# Designing a minibinder against a bacterial catalase

A tryptophan on one of the target's helices sits amid leucines, a methionine and a tyrosine, flanked by positively charged side chains. The target is a bacterial catalase, possibly a single domain of it, and the binder has 72 residues. All structures and binding effects here are predicted by computation, not measured.

Target sequence: MYLLKYLKYVLRHKWYVMLACFQHGLIWRGITHDLSKLRSSEFFPYAWYFYGPEPNTRDESGYYKPTDTGDKAFDFAWLLHQKRNRHHWQFWVLPEDGGGVKVLEMKENDRVEMVCDWIGAGMAISGRRTVRPWWDANRHKMQLHPDTEGWIERWVEMQAKGG

Starting binder: QDELSPEEEELVAFLSRSPGVLIVVRRLRGSGDPESREKIRELYRLVVAGFRRLFGDDDPFGFDFIREVFFN

Each candidate is made from the best design so far and compared with it.

## The third helix

Q: The binder's Phe65 lies against the target's Tyr16, Leu19, Ala20, Ile119, Met123 and Arg129. What does Phe65→Gly do?

A: It is predicted to be damaging, and no reliable binding pose emerges. Glycine probably leaves this largely hydrophobic pocket empty and may loosen the helix.

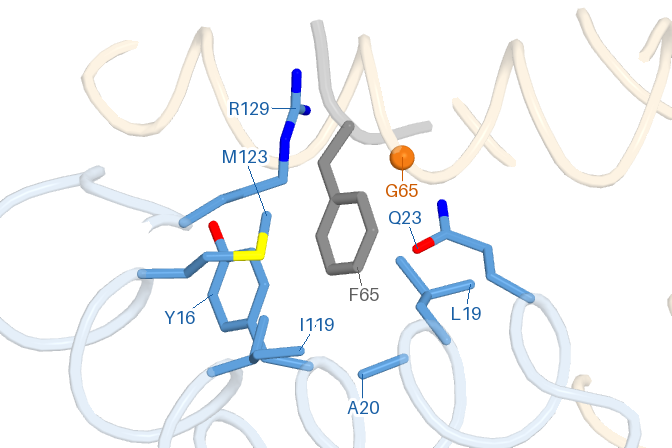
Phe65→Gly near the target's Tyr16, Leu19 and Met123, with the old side chain gray, the new one orange and target residues blue. Dashes in these pictures mark polar contacts in a single prediction; some don't hold up in repeat predictions, and the text doesn't count them.

Q: How does Phe65→Lys fare in the same pocket?

A: It ranks worse, again without a dependable pose. Lysine is long, but it likely brings a positive charge among nonpolar groups and close to the target's Arg129.

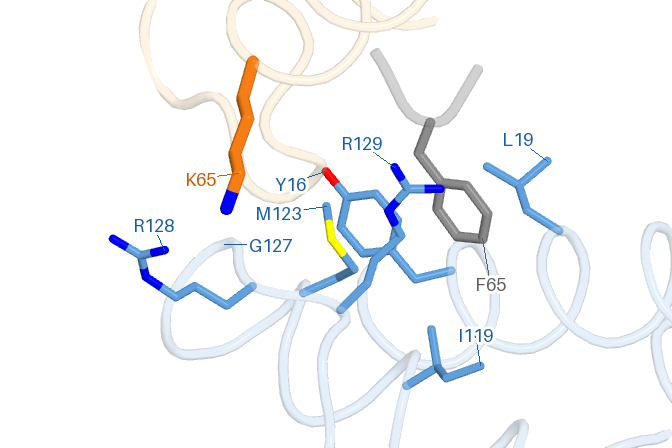
Phe65→Lys, laid onto the earlier design's pose, near the target's Tyr16, Met123 and Arg129.

Q: The binder's Phe61 touches the target's Gly127. What follows from Phe61→Glu?

A: The change is expected to enhance affinity greatly, and it is carried forward. Glutamate touches the target's Met123 as well as Gly127. Its negative charge plausibly suits a loop bearing Arg128 and Arg129.

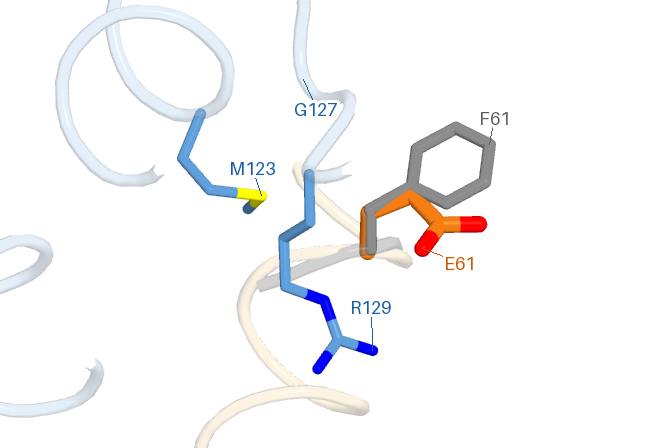
Phe61→Glu beside the target's Met123, Gly127 and Arg129.

## The first helix

Q: The binder's Phe14 rests on the target's Trp15. What about Phe14→Ile?

A: This candidate ranks far worse. Isoleucine makes no lasting target contact, and the binder's Leu11 and Arg26 lose interactions too. The shorter, branched side chain probably cannot reach the tryptophan as a ring can.

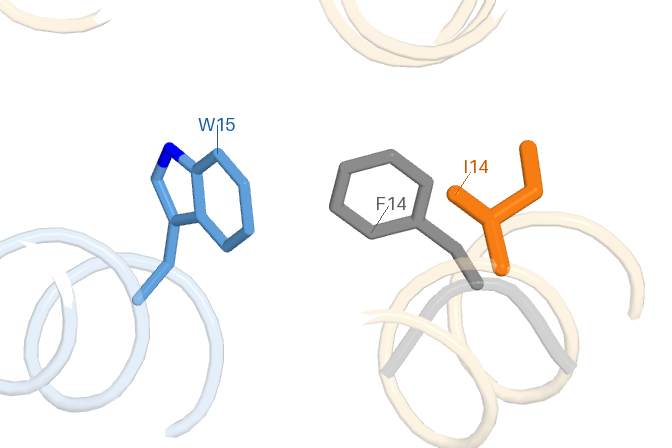
Phe14→Ile beside the target's Trp15.

Q: The binder's Arg26 touches the target's Ile27 and hydrogen-bonds to the backbone of Phe22. What does Arg26→Leu bring?

A: It is predicted to be tolerated, with little difference either way, so arginine stays. Leucine lies against the target's Phe22, perhaps making up for the lost interactions.

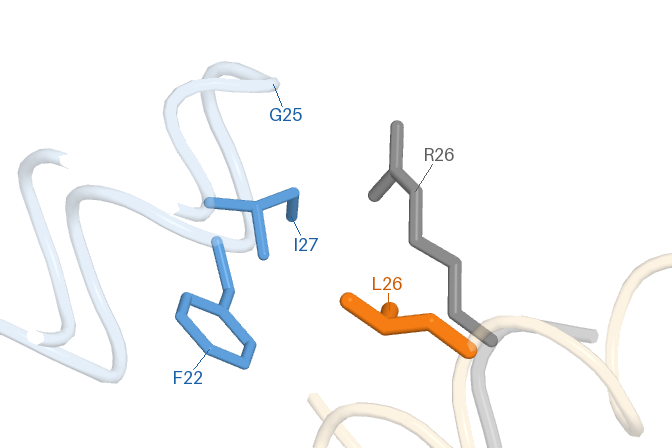
Arg26→Leu near the target's Phe22, Gly25 and Ile27.

## Around the target's Met123

Q: The binder's Glu61 meets the target's Met123 and Gly127. How does Glu61→Leu compare?

A: It is computed to be unfavorable. Leucine retains only the Gly127 contact. Since phenylalanine also trails glutamate, this spot seems to prefer negative charge to hydrophobic bulk.

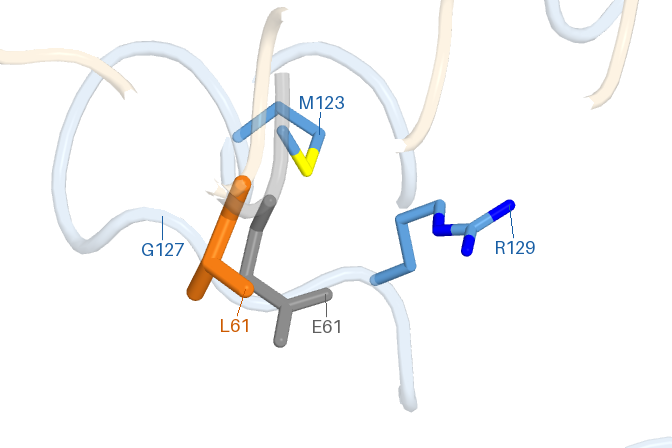
Glu61→Leu beside the target's Met123, Gly127 and Arg129.

Q: The binder's Phe65 now also touches the target's Gln23 at its pocket. What happens with Phe65→Val?

A: The candidate ranks worse. Valine reaches the target's Leu19, Met123 and Arg129 but misses Tyr16, Ala20, Gln23 and Ile119. Being nonpolar is apparently not enough without the size to fill the space.

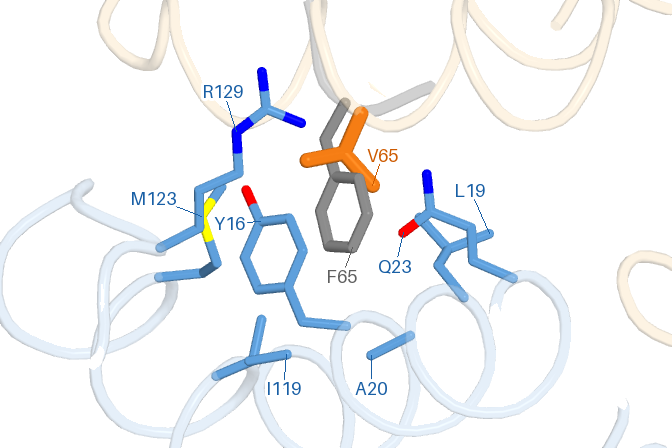
Phe65→Val among the target's Tyr16, Leu19, Ile119 and Met123.

Q: The binder's Gly62 only grazes the target's Tyr16 and Met123. What is the effect of Gly62→Leu?

A: A large reduction in affinity is expected, and the model finds no convincing pose. The helix probably passes too close to the target here to fit a leucine.

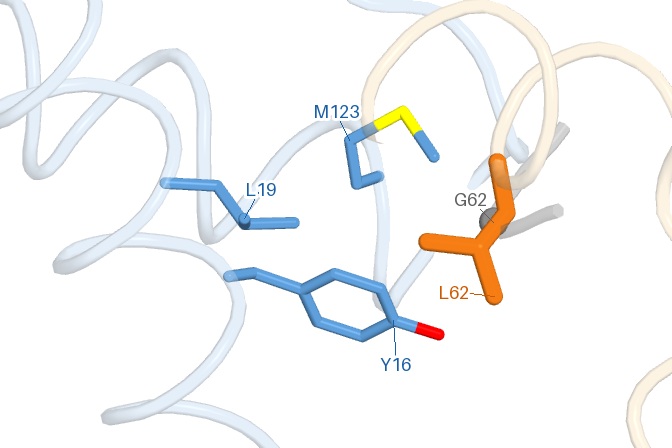
Gly62→Leu near the target's Tyr16, Leu19 and Met123.

Q: The binder's Glu61 contacts the target's Met123 and Gly127, while its Asp64 brushes the target's Arg129. What do Glu61→Phe and Asp64→Tyr do together?

A: The pair is predicted to be severely damaging, leaving the pose uncertain. Both changes remove negative charge near the target's arginines. Phenylalanine has already trailed glutamate at 61, but tyrosine's share cannot be separated out.

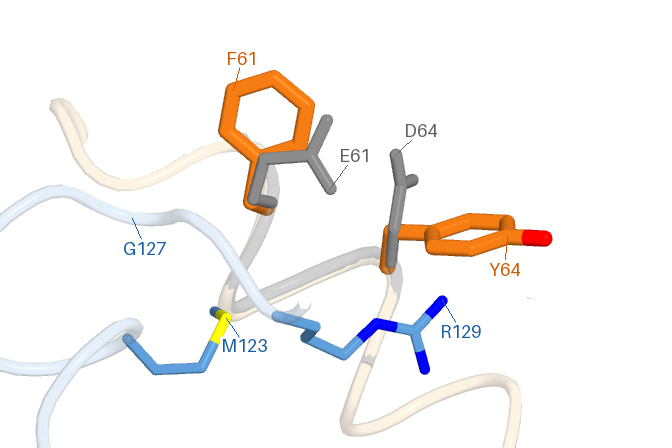
Glu61→Phe and Asp64→Tyr near the target's Met123, Gly127 and Arg129.

## Beside the target's Leu11

Q: The binder's Leu15 leans on the target's Leu11. What comes of Leu15→Ile?

A: It is predicted to be advantageous and joins the best design so far. Isoleucine keeps that contact and adds the target's Trp15, so its branching may fit this surface better. The binder's Ser18 switches from resting on Trp15 to hydrogen-bonding with it, while its Ile23 and Arg26 lose interactions.

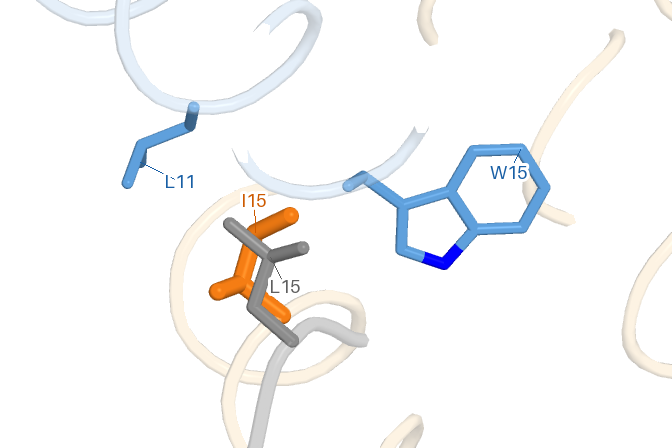
Leu15→Ile beside the target's Leu11 and Trp15.

Q: The binder's own Leu11 touches the target's Lys8 and Leu11. How does Leu11→Ile fare?

A: It ranks about level, and leucine is retained. Isoleucine makes the same contacts, and the binder's Glu8 picks up the target's Leu7. Either shape seems to serve here.

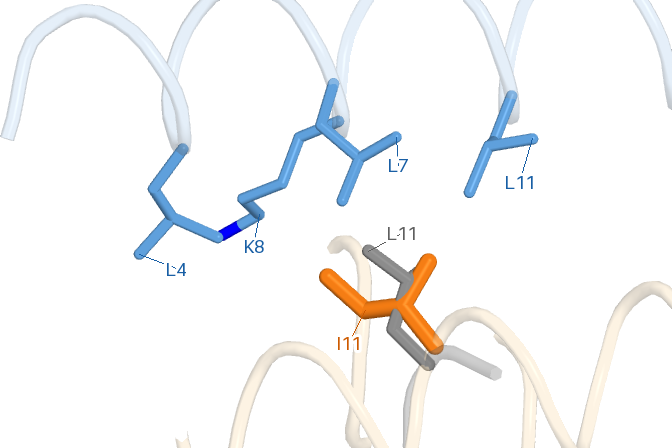
The binder's Leu11→Ile near the target's Leu4, Leu7, Lys8 and Leu11.

## Around the target's Arg129

Q: The binder's Asp64 makes only slight contact with the target's Arg129. What does Asp64→Trp do?

A: It is computed to be highly unfavorable. Tryptophan settles against Arg129, but the binder's Glu61 loses the salt bridge it has by now formed with that arginine, and its Phe65 loses the target's Gln23. The new ring probably disrupts a more valuable charge pairing.

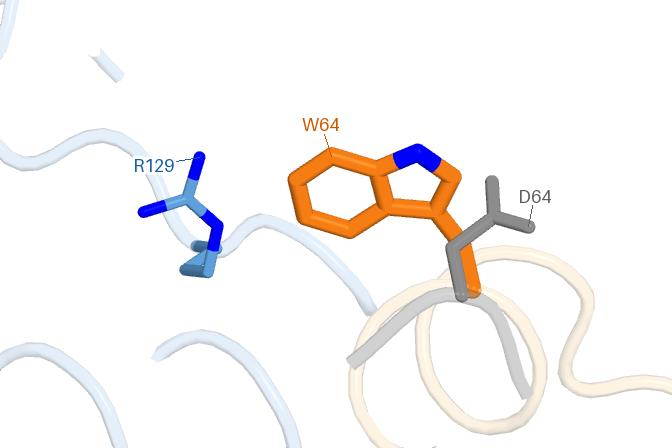
Asp64→Trp beside the target's Arg129.

Q: The binder's Phe65 still sits among the target's Tyr16, Leu19, Ala20, Gln23, Ile119, Met123 and Arg129. What about Phe65→Trp?

A: This candidate ranks better and is kept. Tryptophan preserves all those contacts and adds a hydrogen bond to Gln23, though some contacts shift elsewhere. Set against glycine, lysine and valine, it suggests that the pocket favors a broad aromatic ring, with a polar group as a bonus.

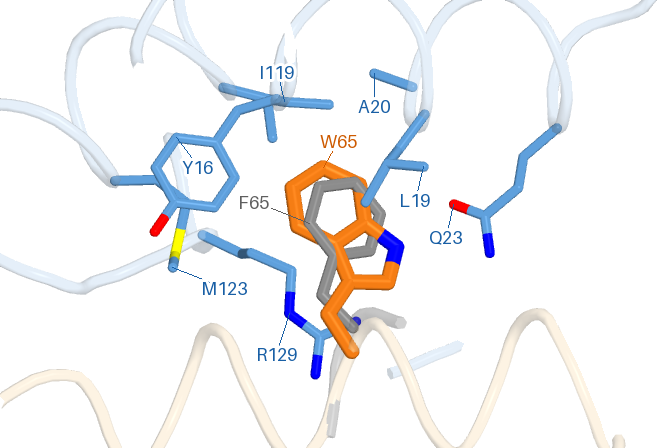
Phe65→Trp among the target's Tyr16, Leu19, Gln23 and Met123.

## Along the target's helix from Leu7 to Met18

Q: The binder's Phe55, in its second helix, lies across the target's Lys8 and Arg12. How does Phe55→His compare?

A: It is expected to reduce affinity sharply, and no trustworthy pose is found. The smaller, more polar ring may be a poor partner for the carbon stems of these positively charged residues.

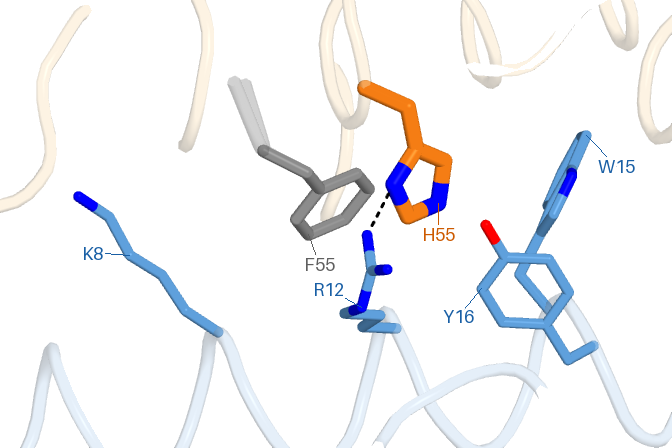
Phe55→His near the target's Lys8, Arg12, Trp15 and Tyr16.

Q: The binder's Ser18 touches the target's Trp15, and its Pro19 touches the target's Met18 and Ile31. What results from Ser18→Gly with Pro19→Ser?

A: The combination is computed to be favorable, and both changes are carried forward. Gly18 just skims the target's Trp15 and Met18, while Ser19 keeps only Met18. The binder's Ile15 and Leu22 gain contact with Trp15, and Ile15 also reaches the target's Lys14, though its Leu11 and Glu61 lose contacts. The helix may settle closer to the tryptophan, but neither change can be credited alone.

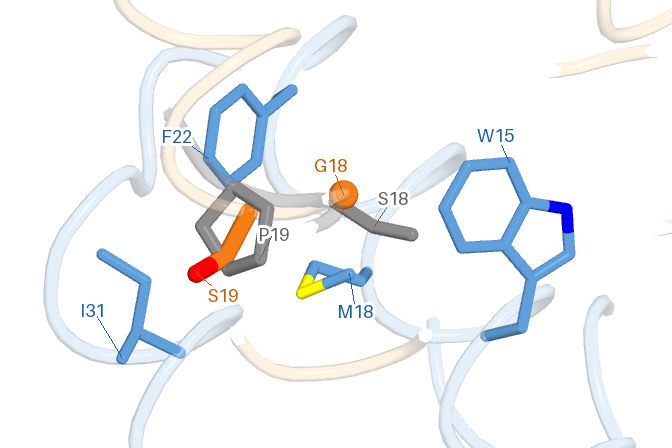
Ser18→Gly and Pro19→Ser near the target's Trp15, Met18 and Ile31.

Q: The binder's Glu8 touches the target's Leu7, while its loop residue Gly56 has no stable target contact. What follows from Glu8→Ala with Gly56→Glu?

A: The candidate ranks far worse, with no well-defined pose. The contacts do little to explain this. The loop may need glycine's flexibility, or Glu8 may matter, but the pair does not reveal which.

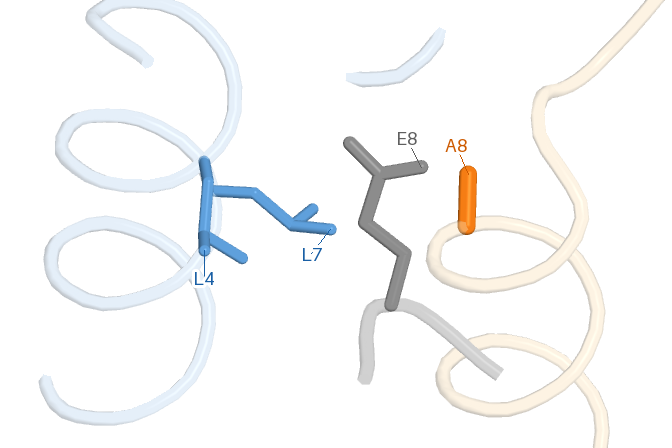
Glu8→Ala, laid onto the earlier design's pose, near the target's Leu4 and Leu7.

## The whole interface

The best design overall carries Leu15→Ile, Ser18→Gly, Pro19→Ser, Phe61→Glu and Phe65→Trp. It ranks far better than the starting binder, and its interface is predicted with confidence.

Final binder: QDELSPEEEELVAFISRGSGVLIVVRRLRGSGDPESREKIRELYRLVVAGFRRLFGDDDPEGFDWIREVFFN

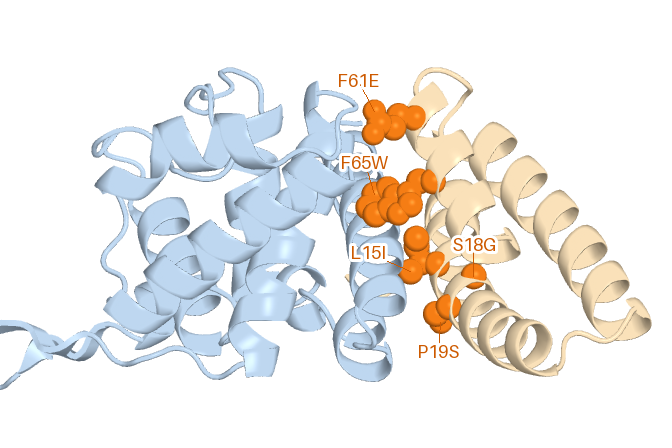
The final complex, with the target pale blue, the binder pale orange and side chains that differ from the start as orange spheres.

The predictions favor a large aromatic at binder position 65, with tryptophan the best of those tried, filling the pocket by the target's Tyr16, Leu19 and Met123 and hydrogen-bonding to Gln23. They also favor a nonpolar surround for the target's Trp15, with phenylalanine at binder position 14 and isoleucine at 15. The binder's Gly18 and Ser19 are favored as a pair, and its Leu22, Val47, Phe51 and Ile66 also touch Trp15 but are not tested.

Near the target's Arg129, the predictions prefer acidic binder residues, especially Glu61. Against the target's Lys8 and Arg12, they prefer phenylalanine to histidine at binder position 55. Binder positions 11 and 26 appear more forgiving.

In the binder, the predictions argue against small or positively charged residues at 65, bulk at 62, hydrophobic replacements at 61 and 64, and changing Glu8 and Gly56 together as tried here.